A minibinder against a GRAM domain-containing protein from Alteromonadales

The surface that the binder covers on this GRAM domain-containing protein from Alteromonadales consists of strands bearing charged and polar side chains, bordered by loops rich in phenylalanine and leucine. The binder is a helical protein of 92 residues. All structures and binding outcomes described here are computed predictions, not measurements.

Target sequence: MSENILQSSKATLQRGAIHADGQLTVTATDVTFVPFNQQFGLGPYSFSRGSIANACASTAKAGGLLPISTDAIKISLDDGEVYEFILANTAQWLQTLNS

Starting binder sequence: MKELIKKLKKILKGMDEAGFGSVANVIDVLEAGNVSAELAIAIIENAIGTLKYYLENPEVLDDPDLIYDVKEMIEILEKLKERYEEIKEAEQ

Predicted starting complex, target first:
């Protein structure tokens, strides 16, 4: 079922050596990441919000860039999968994901 | 090669890194210097792919003036890629 979008923004997925830029979207039921460049097989990824075990702020990203705008969130699923996204306004994203 | 990385850093420093994390990825990997030329090329190509997507879909950019920065970053990344292609050939 197509759902109303609660929040959507550009994001960078950090799951491996190659970090993919794309659109991250959250609805009432799902989180979806769609990479802008699909040549590297770095998405799309989609998972149920109900499968989220934890969503928290992350400082694991070693972007090395100043100013301190390399904010990320880490989403851990019940099955052990982990997704880390560089996002603007991570506090708002976490509020939405934990609502 | 250090000069090209410094140029990328300068351009990226004024930007919201959300949506340009692939360029940040290039900077981090190339400064660390502990990856193969083949992987470095893939990381650079991934960043170029995003930036070309923005050229083709400029409405995704919040500020239309960013298109000039996008073009400049592509030029820099293409030069970095060329350098790593030379390194890759020397390694094989």

At the start, the binder's second helix hydrogen bonds to target Thr12, Asp21, Ala17 and His19. Its third helix lies across target Ile18, Phe36 and Phe40, and the following loop meets target Lys10. Each round modifies the reference, the best design so far. Residues belong to the binder unless assigned to the target.

Against the target, the Ala42Trp+Val60Arg form is predicted to perform worse than the starting reference. Trp42 gains contact with target Ile18 and Phe40. Arg60 keeps the backbone hydrogen bond to target Lys10, but trades valine's packing against target Lys10 and Phe36 for a hydrogen bond to target Gln23. The lost nonpolar contact may outweigh these gains.

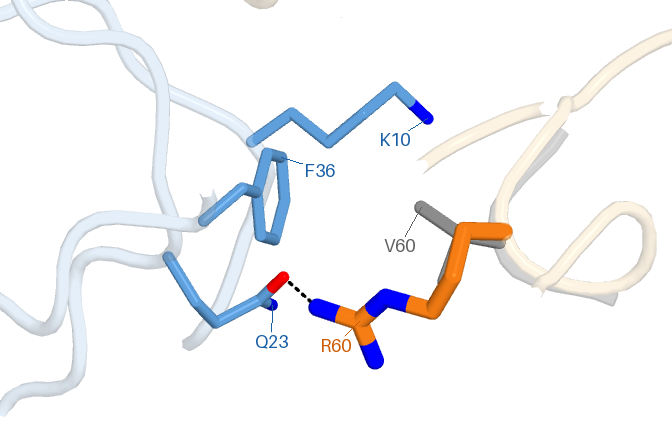
Val60Arg near target Lys10, Gln23 and Phe36, with the old side chain gray, the new one orange and target residues blue. Each close-up shows one of several predicted models, with close polar atoms joined by dashes; the text follows the consensus of the predictions, so the two can differ.

With Gly19Gln+Asp28Asn, the binder is expected to hold the target less firmly. Gln19, in the loop before the second helix, reaches target Lys10, while residue 28 shifts from target Gly63 to target Ala62 and Leu65. Gly21 loses its backbone hydrogen bond to target Thr12, perhaps because replacing a flexible glycine reshapes the loop.

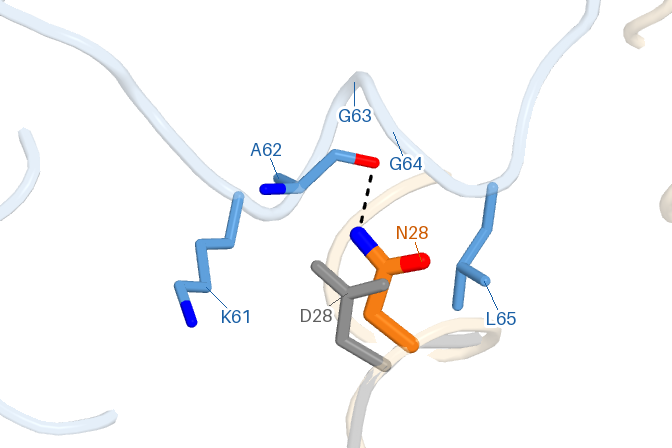
Asp28Asn beside target Ala62, Gly63 and Leu65.

Computationally, the binder carrying Gly21Ala+Glu45Phe binds unfavorably compared with the reference. Phe45 rests against target Phe40, as glutamate does. Ala21 touches target Thr12 but lacks glycine's backbone hydrogen bond to it, suggesting that even a methyl group hinders close approach here.

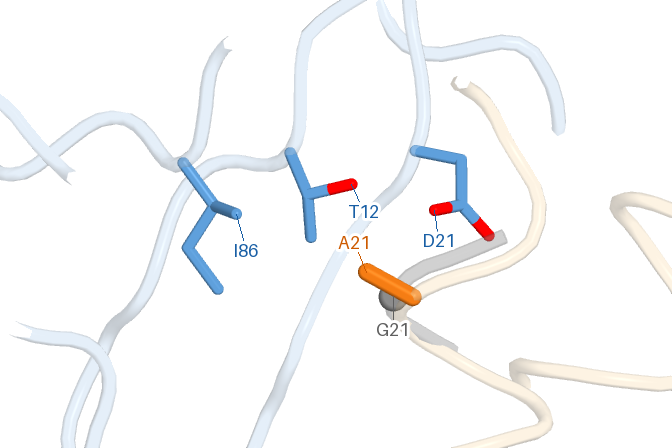
Gly21Ala with target Thr12, Asp21 and Ile86.

If Thr50Asn+Tyr53Trp is made, the reference is predicted to remain the better binder. Both new third-helix side chains hydrogen bond to the target backbone, Asn50 at His19 and Asp21, and Trp53 at Phe36. However, Asn25 loses its bonds to target Ala17 and His19, and Leu39 leaves target Ala17. The local gains seem to compromise the neighboring fit.

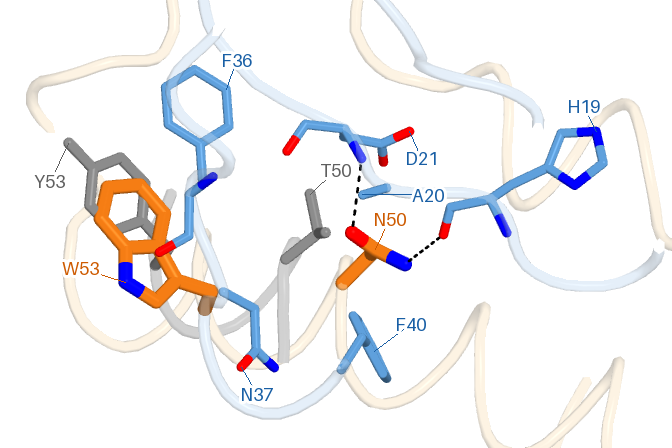
Thr50Asn+Tyr53Trp among target His19, Asp21, Phe36, Asn37 and Phe40.

The Ala42Gly+Tyr53Arg form is predicted to perform far worse than the reference. Residue 42 stays marginal to the interface, although glycine may weaken its helix. Tyrosine lies against target Phe36, whereas Arg53 only grazes it, and Thr50 loses its hydrogen bond to target Asp21. A charged side chain is probably poor cover for this phenylalanine.

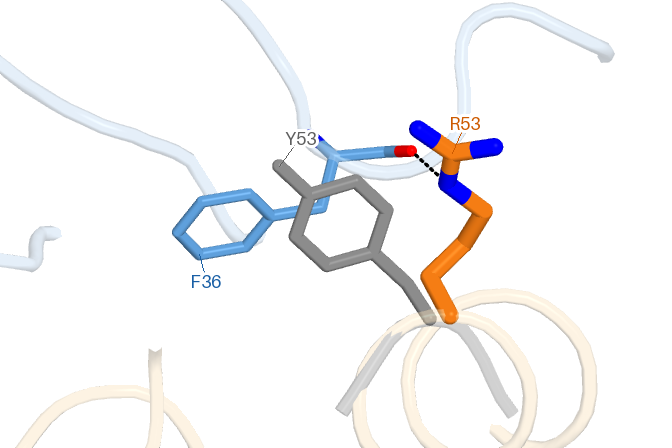
Tyr53Arg beside target Phe36.

With Ala18Glu+Ala42Glu, the modelled binder holds the target about as firmly, and the reference is unchanged. Glu18 extends from its loop to target Lys10 and Ile68 and hydrogen bonds to the backbone of target Ala88, while Glu42 meets target Phe40. The cost of removing water from carboxylates may offset these contacts, as may the loss of Asn25's bond to target His19.

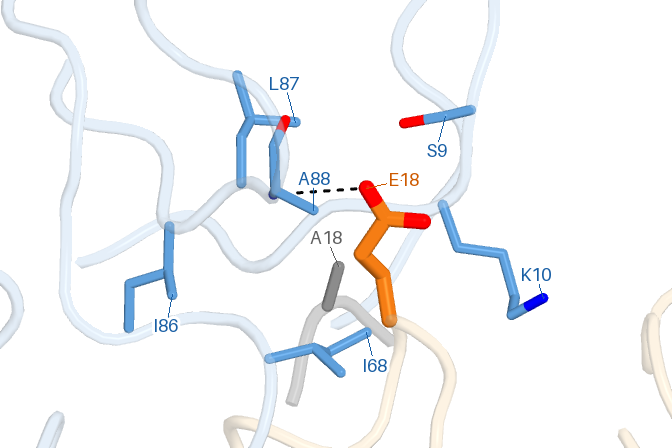
Ala18Glu with target Lys10, Ile68 and Ala88.

In the computation, the binder carrying Leu12Gln+Gly19Gln binds less favorably than the reference. Leu12, in the first helix, makes a hydrophobic contact with target Leu65 that polar glutamine does not sustain. Gln19 again leans on target Lys10, while Tyr54 and Val60 lose their packing there. Either substitution could be responsible.

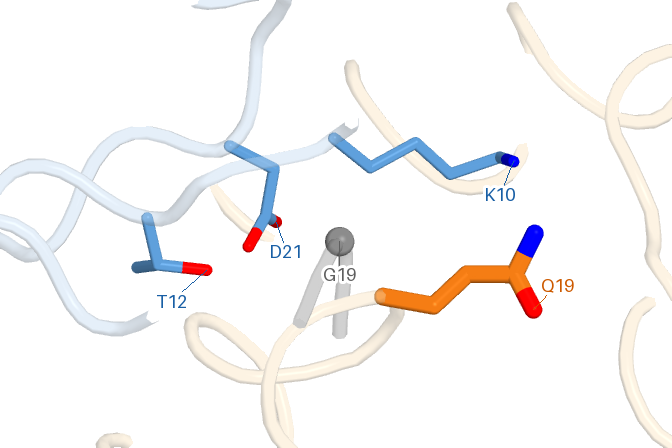
Gly19Gln near target Lys10, Thr12 and Asp21.

If Gly49Ser+Tyr53Ile is made, the reference is expected to be outperformed, and both substitutions are carried forward. Ser49 settles against target Asn37, which glycine scarcely reaches, and Ile53 maintains contact with target Phe36. Asn46 gains a hydrogen bond to target Asn37, although Thr50 loses its own to target Asp21. A compact hydrophobic residue at 53 may let the third helix seat better against this loop.

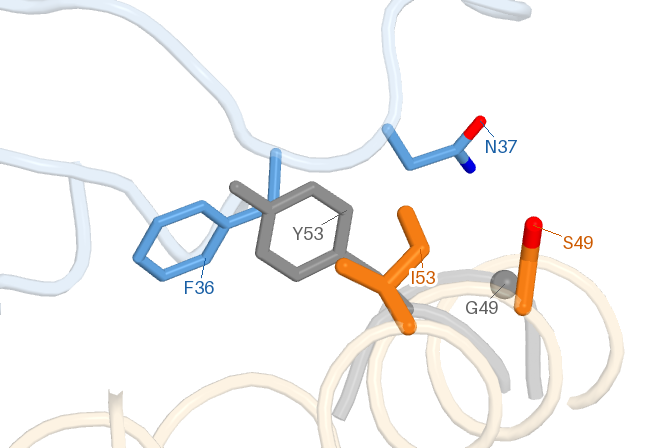
Gly49Ser+Tyr53Ile facing target Phe36 and Asn37.

Against the target, the Ala18Leu+Glu59His form is predicted to perform on a par with the new reference, and is not retained. Leu18 spreads onto target Ile68 and Ala88, while loop residue 59 has no lasting contact in either form. Gly21's bond to target Thr12 disappears, possibly cancelling the benefit of broader packing.

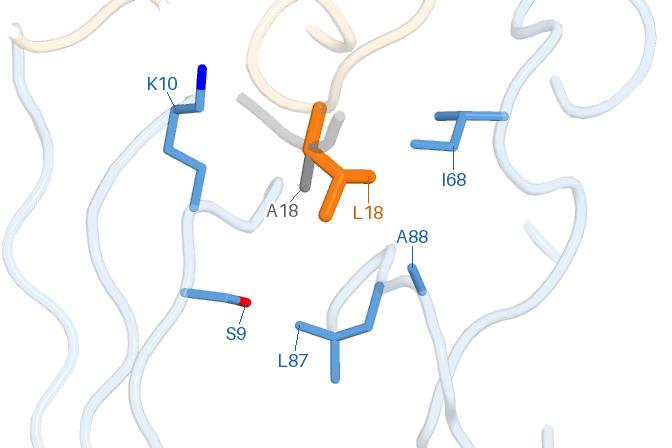
Ala18Leu among target Lys10, Ile68, Leu87 and Ala88.

With Glu17Asp+Val60Glu, the binder is expected to hold the target far less firmly. Both loop positions keep their polar links to target Lys10, a salt bridge from 17 and a backbone hydrogen bond from 60. Yet neither now lies snugly against that lysine, and Glu60 also leaves target Phe36. Complementary charge apparently cannot replace nonpolar contact here.

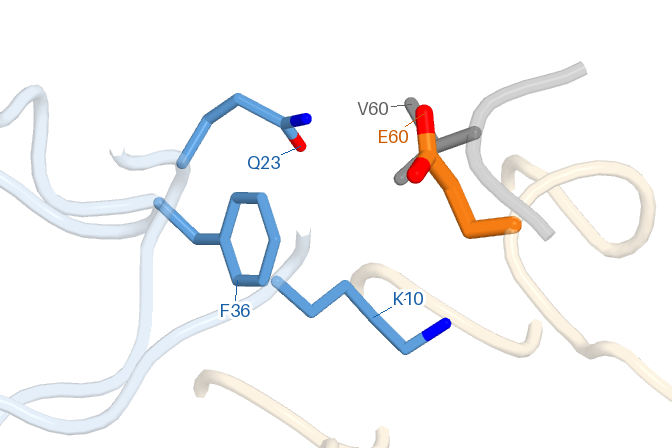
Val60Glu near target Lys10, Gln23 and Phe36.

Computationally, the binder carrying Leu12Phe+Phe20Arg binds far less favorably than the reference, and shifts on the target. Phe12 lacks leucine's contact with target Leu66, and Glu17 loses its salt bridge to target Lys10. Loop residue 20 only skims target Thr12 and Asp21 in either form, so any harm from arginine may arise within the binder's own structure.

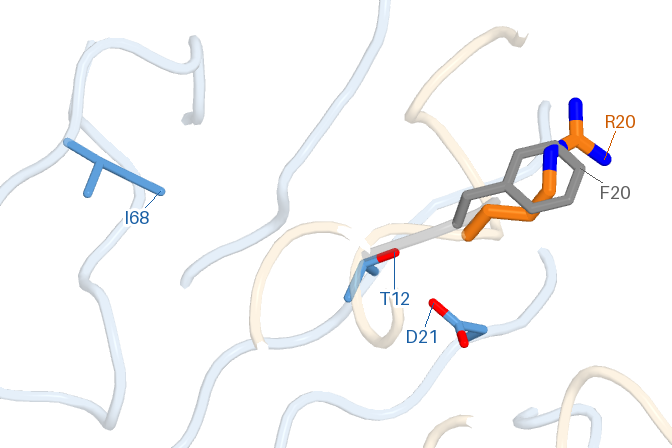
Phe20Arg with target Thr12, Asp21 and Ile68.

If Ala18Lys+Glu31Arg is made, the reference is predicted to remain much the better binder. Lys18 touches target Ala88 but gives up alanine's contacts with target Lys10 and Leu87, while Arg31, on the second helix, merely brushes target Leu65. Repulsion between the lysines is a plausible cause, though this round does not isolate it.

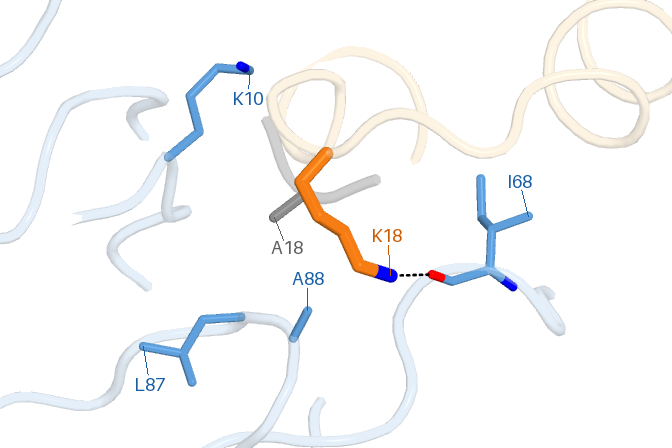
Ala18Lys near target Lys10, Leu87 and Ala88.

The Ala18Pro+Asp28Glu form is predicted to perform better than the reference, and replaces it. Pro18 stays against target Lys10 and exchanges target Leu87 for target Thr70 and Ala88. Glu28 reaches target Ala62 and Leu65, where the shorter aspartate makes only glancing contact with the leucine. A stiffer loop and a longer reach from the second helix may both contribute.

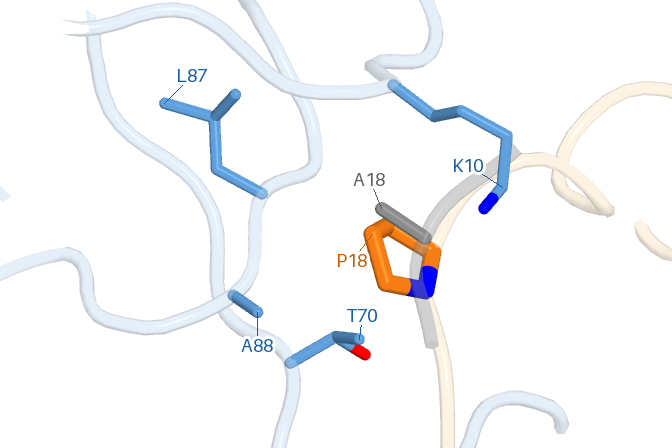
Ala18Pro among target Lys10, Thr70, Leu87 and Ala88.

With Lys6Arg+Ser49Gly, the modelled binder holds the target about as firmly, so the reference keeps Lys6 and Ser49. First-helix residue 6 has no stable target contact either way. Glycine loosens the contact with target Asn37, and Asn46 loses its hydrogen bond there, at little apparent cost. This reversal suggests that Ile53 supplies most of the earlier gain from Gly49Ser+Tyr53Ile.

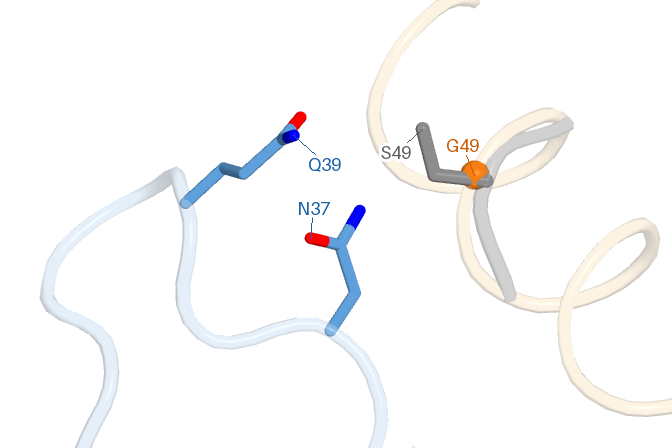
Ser49Gly beside target Asn37 and Gln39.

In the computation, the binder carrying Met15Tyr+Thr50Arg binds far less favorably than the reference. It cannot be placed reliably on the target, so its contacts are unknown. In the reference, loop residue Met15 hardly meets target Pro67, whereas Thr50 fits against target Asp21 and Phe36. Arginine may be too large for that space, despite the nearby negative charge.

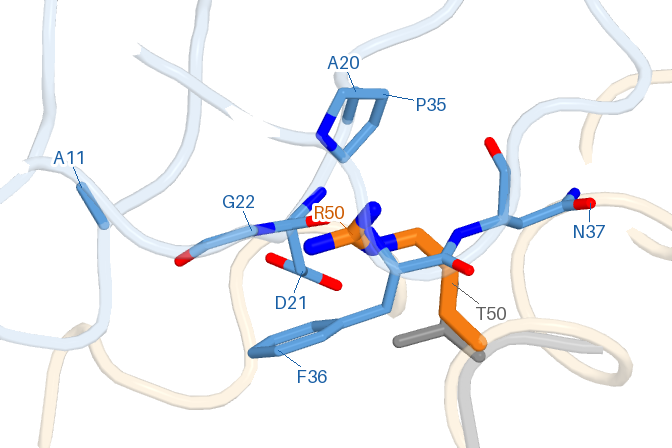
Thr50Arg laid onto the reference pose, near target Asp21, Phe36 and Asn37.

If Glu17Tyr+Pro18Leu is made, the reference is expected to remain by far the better binder. Tyr17 contacts target Ile68 in place of the salt bridge to target Lys10, and Leu18 trades target Thr70 for target Leu87. Asp16 also releases target Ser69, and Leu12 leaves target Leu65 and Leu66. The earlier tolerance of Leu18 points toward Tyr17, although losing proline may matter too.

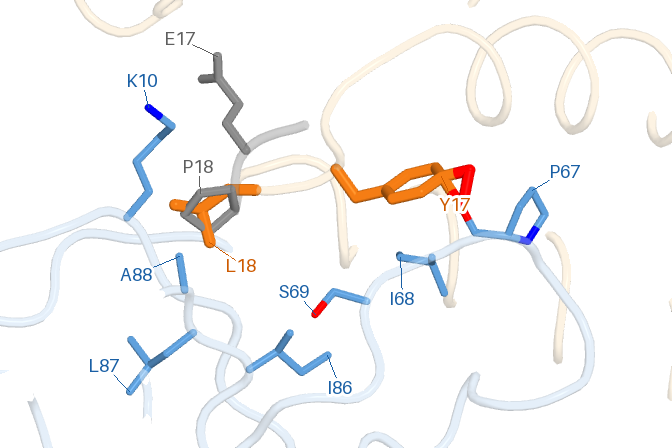
Glu17Tyr+Pro18Leu with target Lys10, Ile68, Ser69, Leu87 and Ala88.

Against the target, the Gly19Gln+Phe20Arg form is predicted to perform far worse than the reference. No dependable bound arrangement emerges, and the original residues only skirt the target around its Thr12 and Asp21, so contacts do not explain the result. Every pair containing either substitution fares poorly, suggesting that Gly19 and Phe20 help shape their loop.

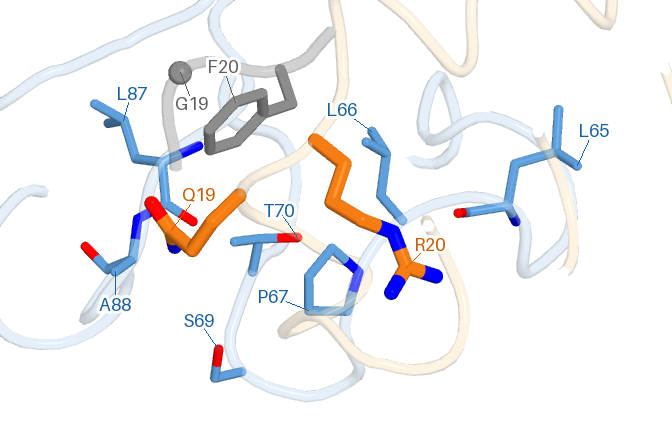
Gly19Gln+Phe20Arg laid onto the reference pose, with target Leu66, Pro67, Thr70 and Ala88.

The best design overall carries Ala18Pro+Asp28Glu+Gly49Ser+Tyr53Ile. It is predicted to bind far better than the starting design, with a confidently modelled interface.

Final binder sequence: MKELIKKLKKILKGMDEPGFGSVANVIEVLEAGNVSAELAIAIIENAISTLKIYLENPEVLDDPDLIYDVKEMIEILEKLKERYEEIKEAEQ

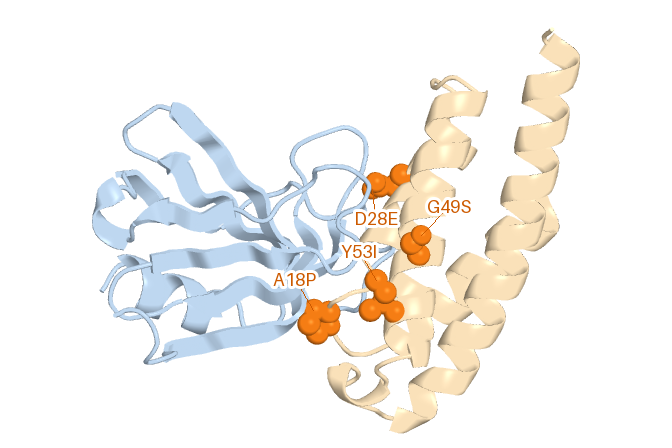
The final complex, with the target pale blue, the binder pale orange and side chains that differ from the start as orange spheres.

The predictions favor a binder with a close polar center and nonpolar flanks, although paired substitutions leave individual contributions uncertain. At the center, the Gly21 backbone bonds to target Thr12 and Asp21, and small, polar Ser22 bonds to the same aspartate. Asn25 and Asn46 offer amides to the target backbone. On one flank, target Phe36 and Asn37 suit compact side chains: threonine at 50, hydrophobic isoleucine at 53, and serine or glycine at 49. On the other, target Leu65 and Leu66 suit aliphatic Leu12, with the long Glu28 side chain alongside. Target Lys10 is best served by both charge and packing, from acidic Glu17 and Asp62 and nonpolar Pro18 and Val60.

The same predictions argue against replacing Leu12, Glu17, Gly19, Phe20 or Gly21, and against lysine at 18, larger residues at 50, arginine or tryptophan at 53, and charge at 60. They give little reward for new contacts that displace established ones.